Scientist: The target is a DUF1311 domain-containing protein from Colwelliaceae: MYKKALMTVPFLVMFIISSQAEARNKLADCEDLKNDESLLSRCLDGVIDTLDSELQTWINHHTFNLEEKALVNGRYSALKMFKRSQSNFISFRENDCRWRYLAISPDKGAGIAFKQCFVELTKARIIQLSTKTEAQ

The starting nanobody, numbered sequentially along its chain, is: EVQLVESGGGLVQPGGSLRLSCAASGFVFSNAMMSWVRQAPGKGLEWVSYISATGDTTNYADSVKGRFTISRDNSKNTLYLQMNSLRAEDTASYYCARTWYDYDAYDVWGQGTLVTVSS

The two are predicted to dock like this:
């Protein structure tokens, strides 16, 4: 059946350093499910939900900072373009993963390929939005 | 956890209108593609309509095209289905569902809302 939720506590202390990453990204847990496409698909749903939550945190971070700057200097163009960039990313992710799905469908694995595409594009976008922490 | 709560169903005469709502929580609604699906008494699930995360793309089953309009308000985490010119064959329980690659099988999480079209 489906893999269990993460267990807590003393033996898991050494895993806590990555608890944020493990809670956010359970892709390794999905690898054991490659022989059951339905279970793998549901596992990937959880991975995508975790990544979308992190993505939203970064979107909120940049939106907040750009709004504050716009209130101070009266210039809203960076905020407007950031919002447009995020809207375009969401649409791109849907379209890029959907054509890959359609290119495989109705063959086995099309749905899994779609969700794996979502995972990879979302991970890449999170990295793009978080690189500012190193550049500062 | 993911929760989808449908509302707005009821009894309506043929030719009438209803507006269904779906309140979403437990996931990033504004990033998710959504569908309405329905189940007539004694039948299987039938896809009704689809909307992209941004709302830019919508699709409809031929049986409802021109009569139903799907929409969303991402600031309220709410999905809508405006149903006009209702017919007896539209009688069903209506569910909202998160979808990934449109018309395939759905995981339905809500209780649904019953629409009955009868004289």
């Amino acid at each position: 059946m489906y893999k269990k939720a993460l267990m807590t506590v003393p033996f898991l202390v050494m895993f806590i350093i990555s608890s944020q990453a493990e809670a956010r990204n359970k892709l390794a847990d999905c690898e054991d499910l490659k022989n059951d496409e339905s279970l793998l698909s549901r596992c990937l749903d959880g991975v995508i939900d975790t990544l979308d939550s992190e993505l939203q945190t970064w979107i909120n971070h940049h939106t907040f900072n750009l709004e504050e700057k716009a209130l101070v200097n009266g210039r809203y163009s960076a905020l407007k373009m950031f919002k447009r960039s995020q809207s375009n990313f969401i649409s791109f992710r849907e379209n890029d993963c959907r054509w890959r799905y359609l290119a495989i469908s109705p063959d086995k694995g099309a749905g899994i390929a779609f969700k794996q595409c979502f995972v990879e594009l979302t991970k890449a976008r999170i990295i793009q939005l978080s690189t500012k922490t190193e550049a500062q | 956890e993911v929760q989808l709560v449908e509302s707005g169903g009821g009894l309506v005469q043929p030719g009438g209108s209803l507006r269904l709502s779906c309140a979403a929580s437990g996931f990033v609604f504004s990033n998710a593609m959504m569908s309405w699906v329905r189940q007539a008494p004694g039948k299987g699930l039938e896809w009704v309509s689809y909307i992209s995360a941004t709302g830019d793309t919508t699709n409809y089953a031929d049986s409802v095209k021109g009569r139903f309009t799907i929409s969303r308000d991402n600031s309220k985490n709410t999905l809508y289905l405006q149903m006009n010119s209702l017919r007896a064959e539209d009688t069903a329980s209506y569910y909202c569902a998160r979808t990934w690659y449109d018309y395939d099988a759905y995981d339905v999480w809500g209780q649904g809302t019953l629409v009955t079209v009868s004289s």

Colleague: Nothing here is measured; the structures and all effects on binding are computed predictions.

Scientist: Does D102T leave binding intact?

Colleague: Yes, and it is predicted to improve it, so this mutant becomes the reference. In the binder's CDR3, Asp102 only grazes target Arg98, whereas Thr102 rests against target Tyr101 in a shifted pose. A small, neutral side chain may suit that ring.

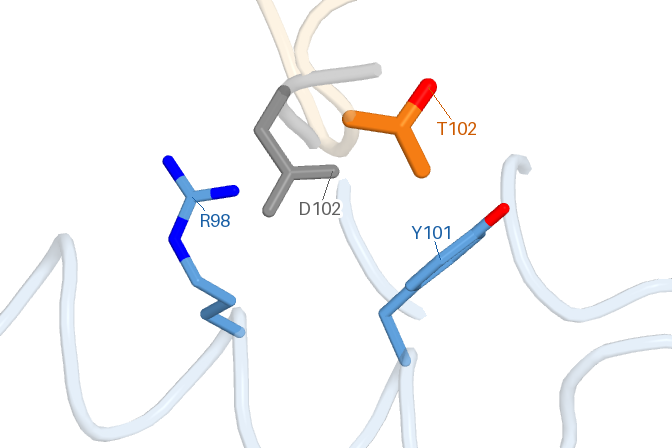
D102T beside target Arg98 and Tyr101, with the old side chain gray, the new one orange and target residues blue. These views use one predicted model apiece and draw its polar contacts as dashes; the description keeps to bonds found in a majority of the models.

Scientist: Does Y101S make this a better binder?

Colleague: No, a far worse one in the predictions. The binder's own Tyr101, in CDR3, lies against target Tyr101, Gly111, Phe114 and Lys115. Serine keeps only Lys115, and the pose moves. It is probably too small to cover this aromatic patch.

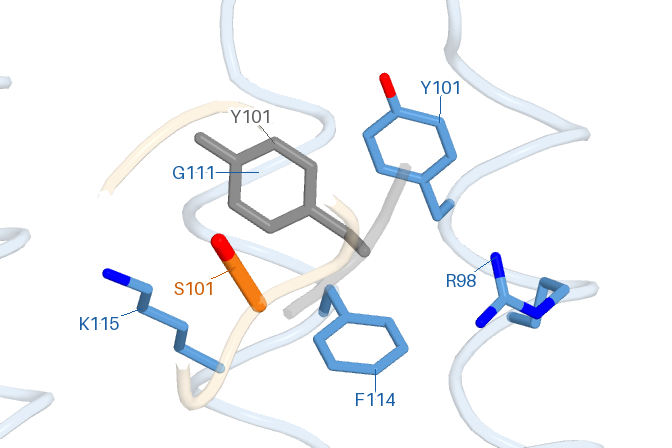
Y101S with target Tyr101, Gly111, Phe114 and Lys115.

Scientist: Describe how M33E+T102D binds compared with the reference.

Colleague: It is predicted to bind far more weakly, with no reliable placement on the target. Binder Met33, in CDR1, normally contacts target Glu94, Phe114 and Phe118. Glutamate would put a negative charge beside an acid and two hydrophobic rings, a plausible cause, though T102D could contribute.

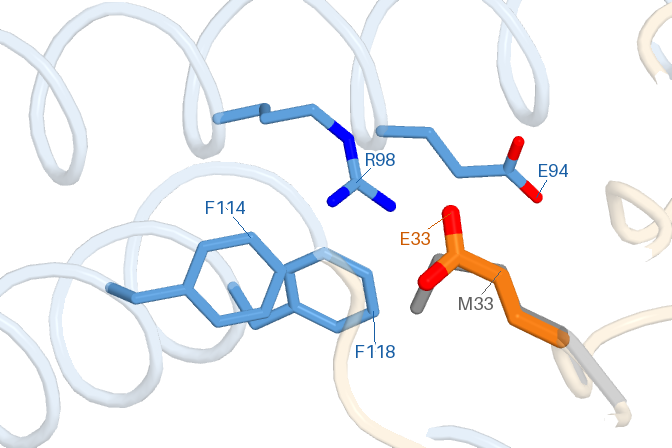
M33E overlaid on the reference pose, with target Glu94, Phe114 and Phe118.

Scientist: Would you expect N31I+A53F to destabilise the complex?

Colleague: Yes, likely severely, and no convincing pose emerges. In the reference, CDR1 Asn31 touches target Asp52 and Ile90 and has a backbone hydrogen bond with target Arg93; CDR2 Ala53 has one with target Glu94. Phenylalanine might crowd that close approach, or branched isoleucine might fit badly, but their effects can't be separated.

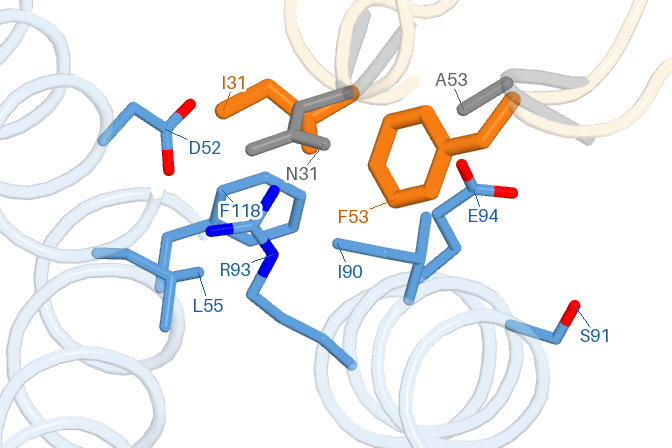
N31I+A53F overlaid on the reference pose, with target Asp52, Ile90, Arg93 and Glu94.

Scientist: Does binding survive N31M?

Colleague: Yes, predicted binding improves, and this is the new reference. With a shift in pose, binder Met31 keeps the asparagine's contacts and also reaches target Leu55 and Gln56. A long, flexible, nonpolar side chain seems suited to the helical surface around target Leu55 and Ile90.

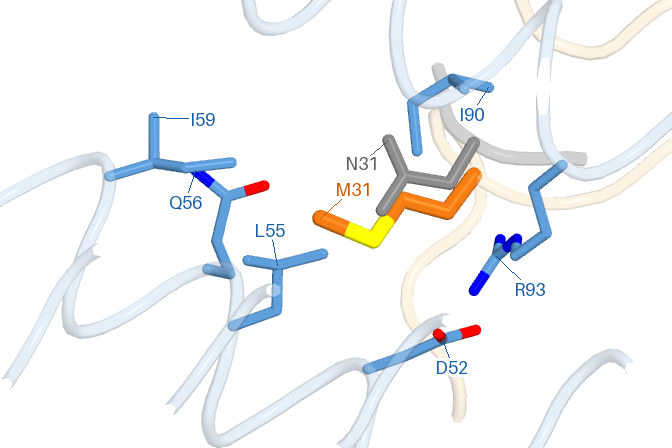
N31M with target Asp52, Leu55, Gln56, Ile90 and Arg93.

Scientist: Is the nanobody a better binder with Y50G+Y106G?

Colleague: No, it is predicted to be much worse, and its position becomes uncertain. Binder Tyr50, in CDR2, hydrogen-bonds to target Arg98 in the reference, while CDR3 Tyr106 has no lasting target contact. Glycines remove that bonding group and may loosen both loops, so either substitution could be responsible.

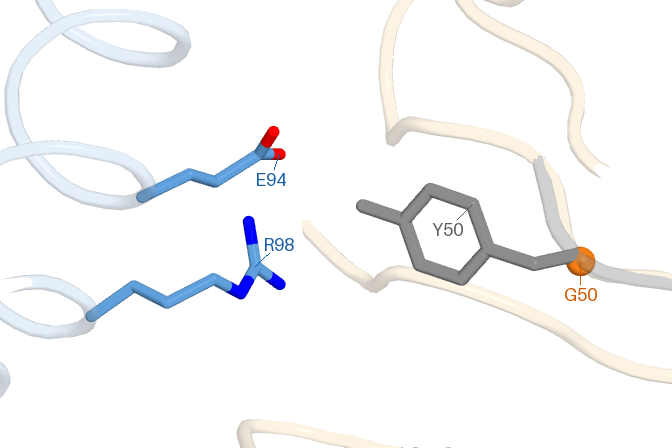
Y50G overlaid on the reference pose, with target Glu94 and Arg98.

Scientist: How does the A105D mutant compare with the reference?

Colleague: Its modelled binding is far weaker, without a dependable pose. Binder Ala105, in CDR3, has no regular partner on the target, so contacts don't explain this. An extra charge might disturb an already acidic loop.

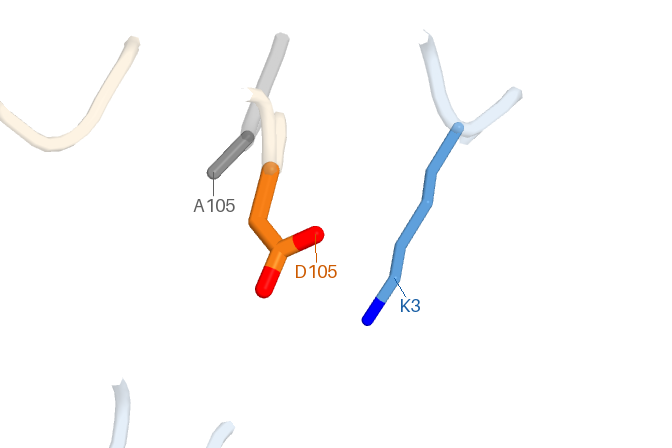
A105D overlaid on the reference pose, with target Lys3.

Scientist: Would R98Q destabilise the complex?

Colleague: Yes, it is expected to, greatly. Binder Arg98, in CDR3, forms a salt bridge with target Asp49, which neutral glutamine cannot replace. The pose shifts, and binder Trp100 loses its packing against target Phe114 and Phe118. The bridge may therefore also help position the loop.

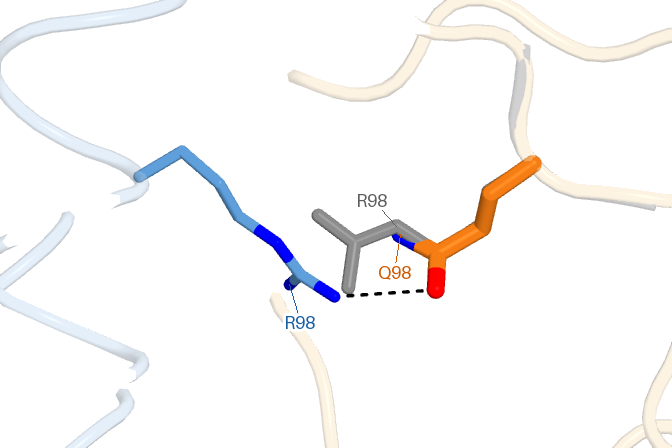
R98Q with the earlier binder overlaid on the new pose, showing the target's own Arg98.

Scientist: Does T102I leave binding intact?

Colleague: No, it sharply impairs predicted binding, leaving no trustworthy pose. Binder Thr102 sits against target Tyr101. Isoleucine is similarly branched but larger and lacks the hydroxyl, so this position may need compactness or some polarity.

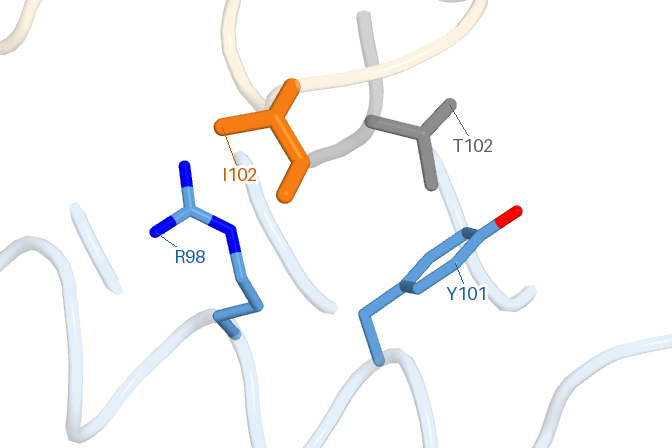
T102I overlaid on the reference pose, with target Arg98 and Tyr101.

Scientist: Does V28I make it a better binder?

Colleague: No, it is predicted to be about the same, so valine stays. In CDR1, Ile28 keeps the contact with target Asp52 and adds target Ser53, while binder Thr54 picks up target Ser87. These added contacts bring no evident benefit.

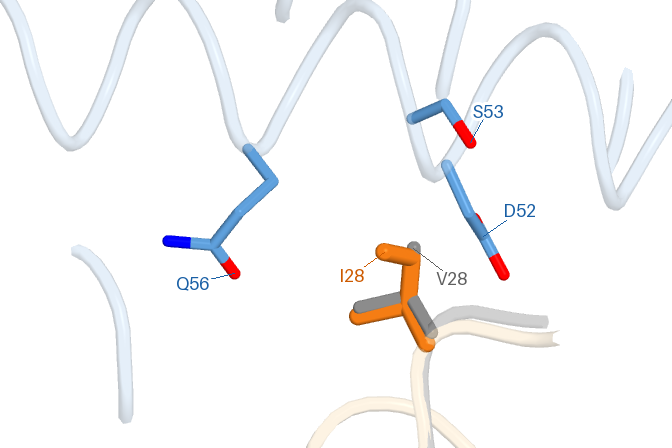
V28I with target Asp52, Ser53 and Gln56.

Scientist: Describe how Y106R binds relative to the reference.

Colleague: It is modelled to bind much as the reference does, and isn't kept. Neither side chain at this CDR3 position engages the target consistently. The pose changes and binder Asp56 gains a hydrogen bond to target Ser91, without a clear advantage.

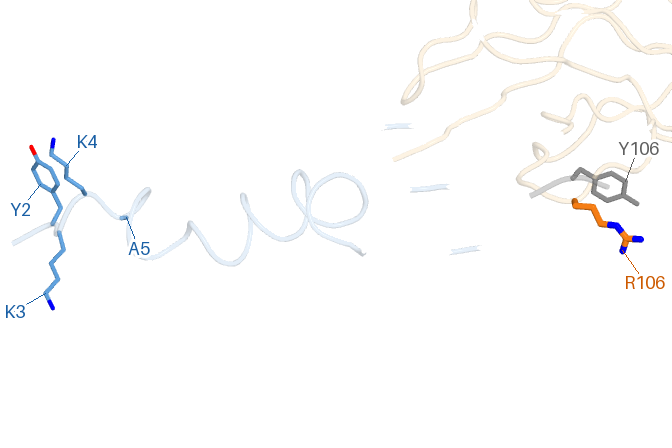
Y106R with target Tyr2, Lys3, Lys4 and Ala5.

Scientist: Would you expect Y50L+Y101F to destabilise the complex?

Colleague: Yes, the complex is likely much less stable. Leucine at binder position 50 loses the hydrogen bond to target Arg98. Binder Phe101 still meets target Tyr101 and Phe114, but lacks the tyrosine's contact with target Gly111 and its backbone hydrogen bond with target Arg98. Binder Met33 also leaves target Phe118. The lost polar contacts may matter, but neither substitution can be blamed alone.

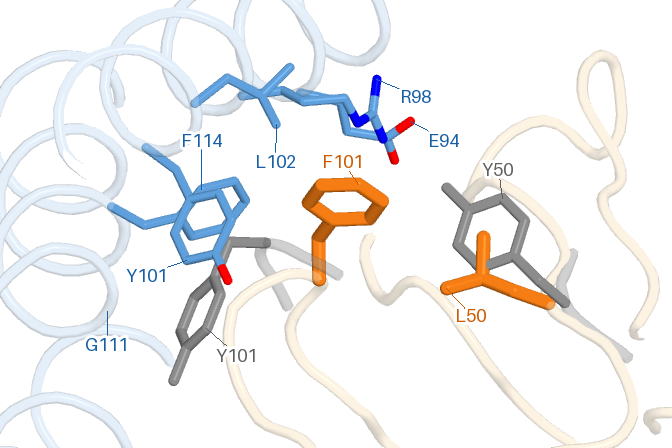
Y50L+Y101F with target Arg98, Tyr101, Gly111 and Phe114.

Scientist: Is binding preserved with D104K?

Colleague: No, computed binding suffers badly, and the nanobody can't be placed with confidence. Binder Asp104 makes no persistent target contact, so the interface offers no explanation. Reversing its charge might alter the shape of CDR3.

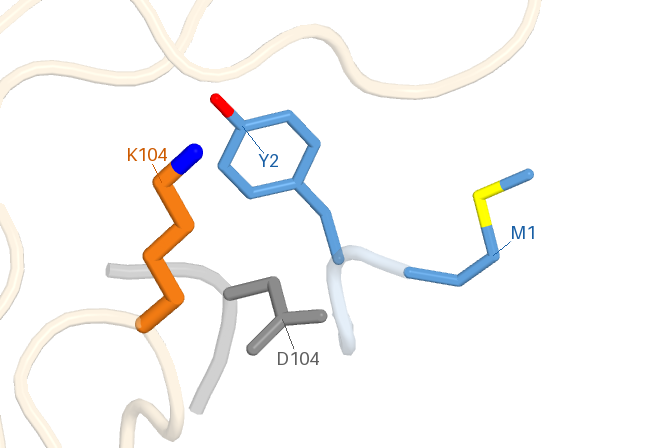
D104K overlaid on the reference pose, with target Met1 and Tyr2.

Scientist: Does T102D+D107S make this a better binder?

Colleague: Yes, it is predicted to, and it becomes the reference. In a shifted pose, the restored binder Asp102 touches target Tyr101 as threonine does, and also hydrogen-bonds to it. Further along CDR3, Asp107 sits near target Asp45, a like charge, whereas neutral Ser107 just brushes it. Relieved repulsion and the new bond could both help. Since threonine is favoured in the starting design, the preference at 102 probably depends on its surroundings.

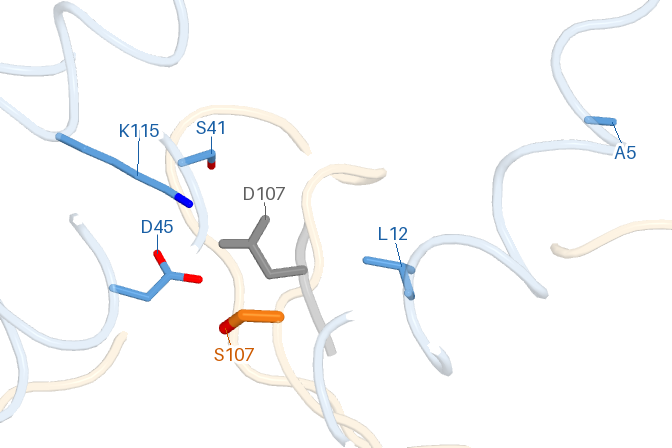
D107S with target Ser41, Asp45 and Lys115.

Scientist: How does M31N+D102E bind compared with that reference?

Colleague: Far more weakly, by prediction. The pose shifts, and binder Asn31 retains only target Asp52, giving up Leu55, Gln56, Ile90 and the backbone bond with Arg93. Binder Glu102 loses target Tyr101 and merely skims target Arg98. This fits the earlier advantage of methionine, and glutamate may be too long, but their shares are unknown.

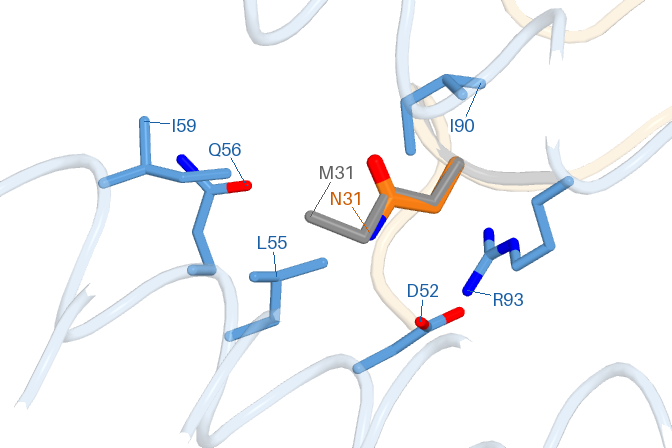
M31N with target Asp52, Leu55, Gln56, Ile90 and Arg93.

Scientist: Which design is best overall?

Colleague: The one carrying N31M+D107S, with position 102 back at its original aspartate. It is predicted to bind far better than the start, and its interface is modelled with confidence: EVQLVESGGGLVQPGGSLRLSCAASGFVFSMAMMSWVRQAPGKGLEWVSYISATGDTTNYADSVKGRFTISRDNSKNTLYLQMNSLRAEDTASYYCARTWYDYDAYSVWGQGTLVTVSS

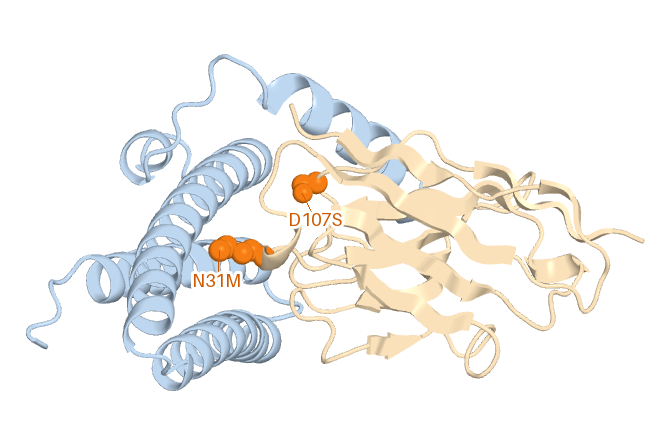
The final complex, with the target pale blue, the binder pale orange and the N31M+D107S side chains as orange spheres.

Scientist: What does this target want from a binder?

Colleague: The predictions favour nonpolar and aromatic side chains laid across its helices. Binder Met31 reaches target Leu55 and Ile90, while binder Met33, Trp100 and Tyr101 gather around target Phe114. Polar partners accompany them: binder Arg98 pairs with target Asp49, and a compact polar residue at 102, aspartate or threonine according to context, meets target Tyr101. The best design also has neutral Ser107 near target Asp45.

They disfavour shrinking binder Tyr101 to serine, neutralising binder Arg98, placing isoleucine at 102, and the charge changes D104K and A105D, even though those two sites lack steady target contacts. Less certainly, because the evidence comes from paired substitutions, they favour keeping binder position 33 nonpolar, 53 small and 50 a tyrosine.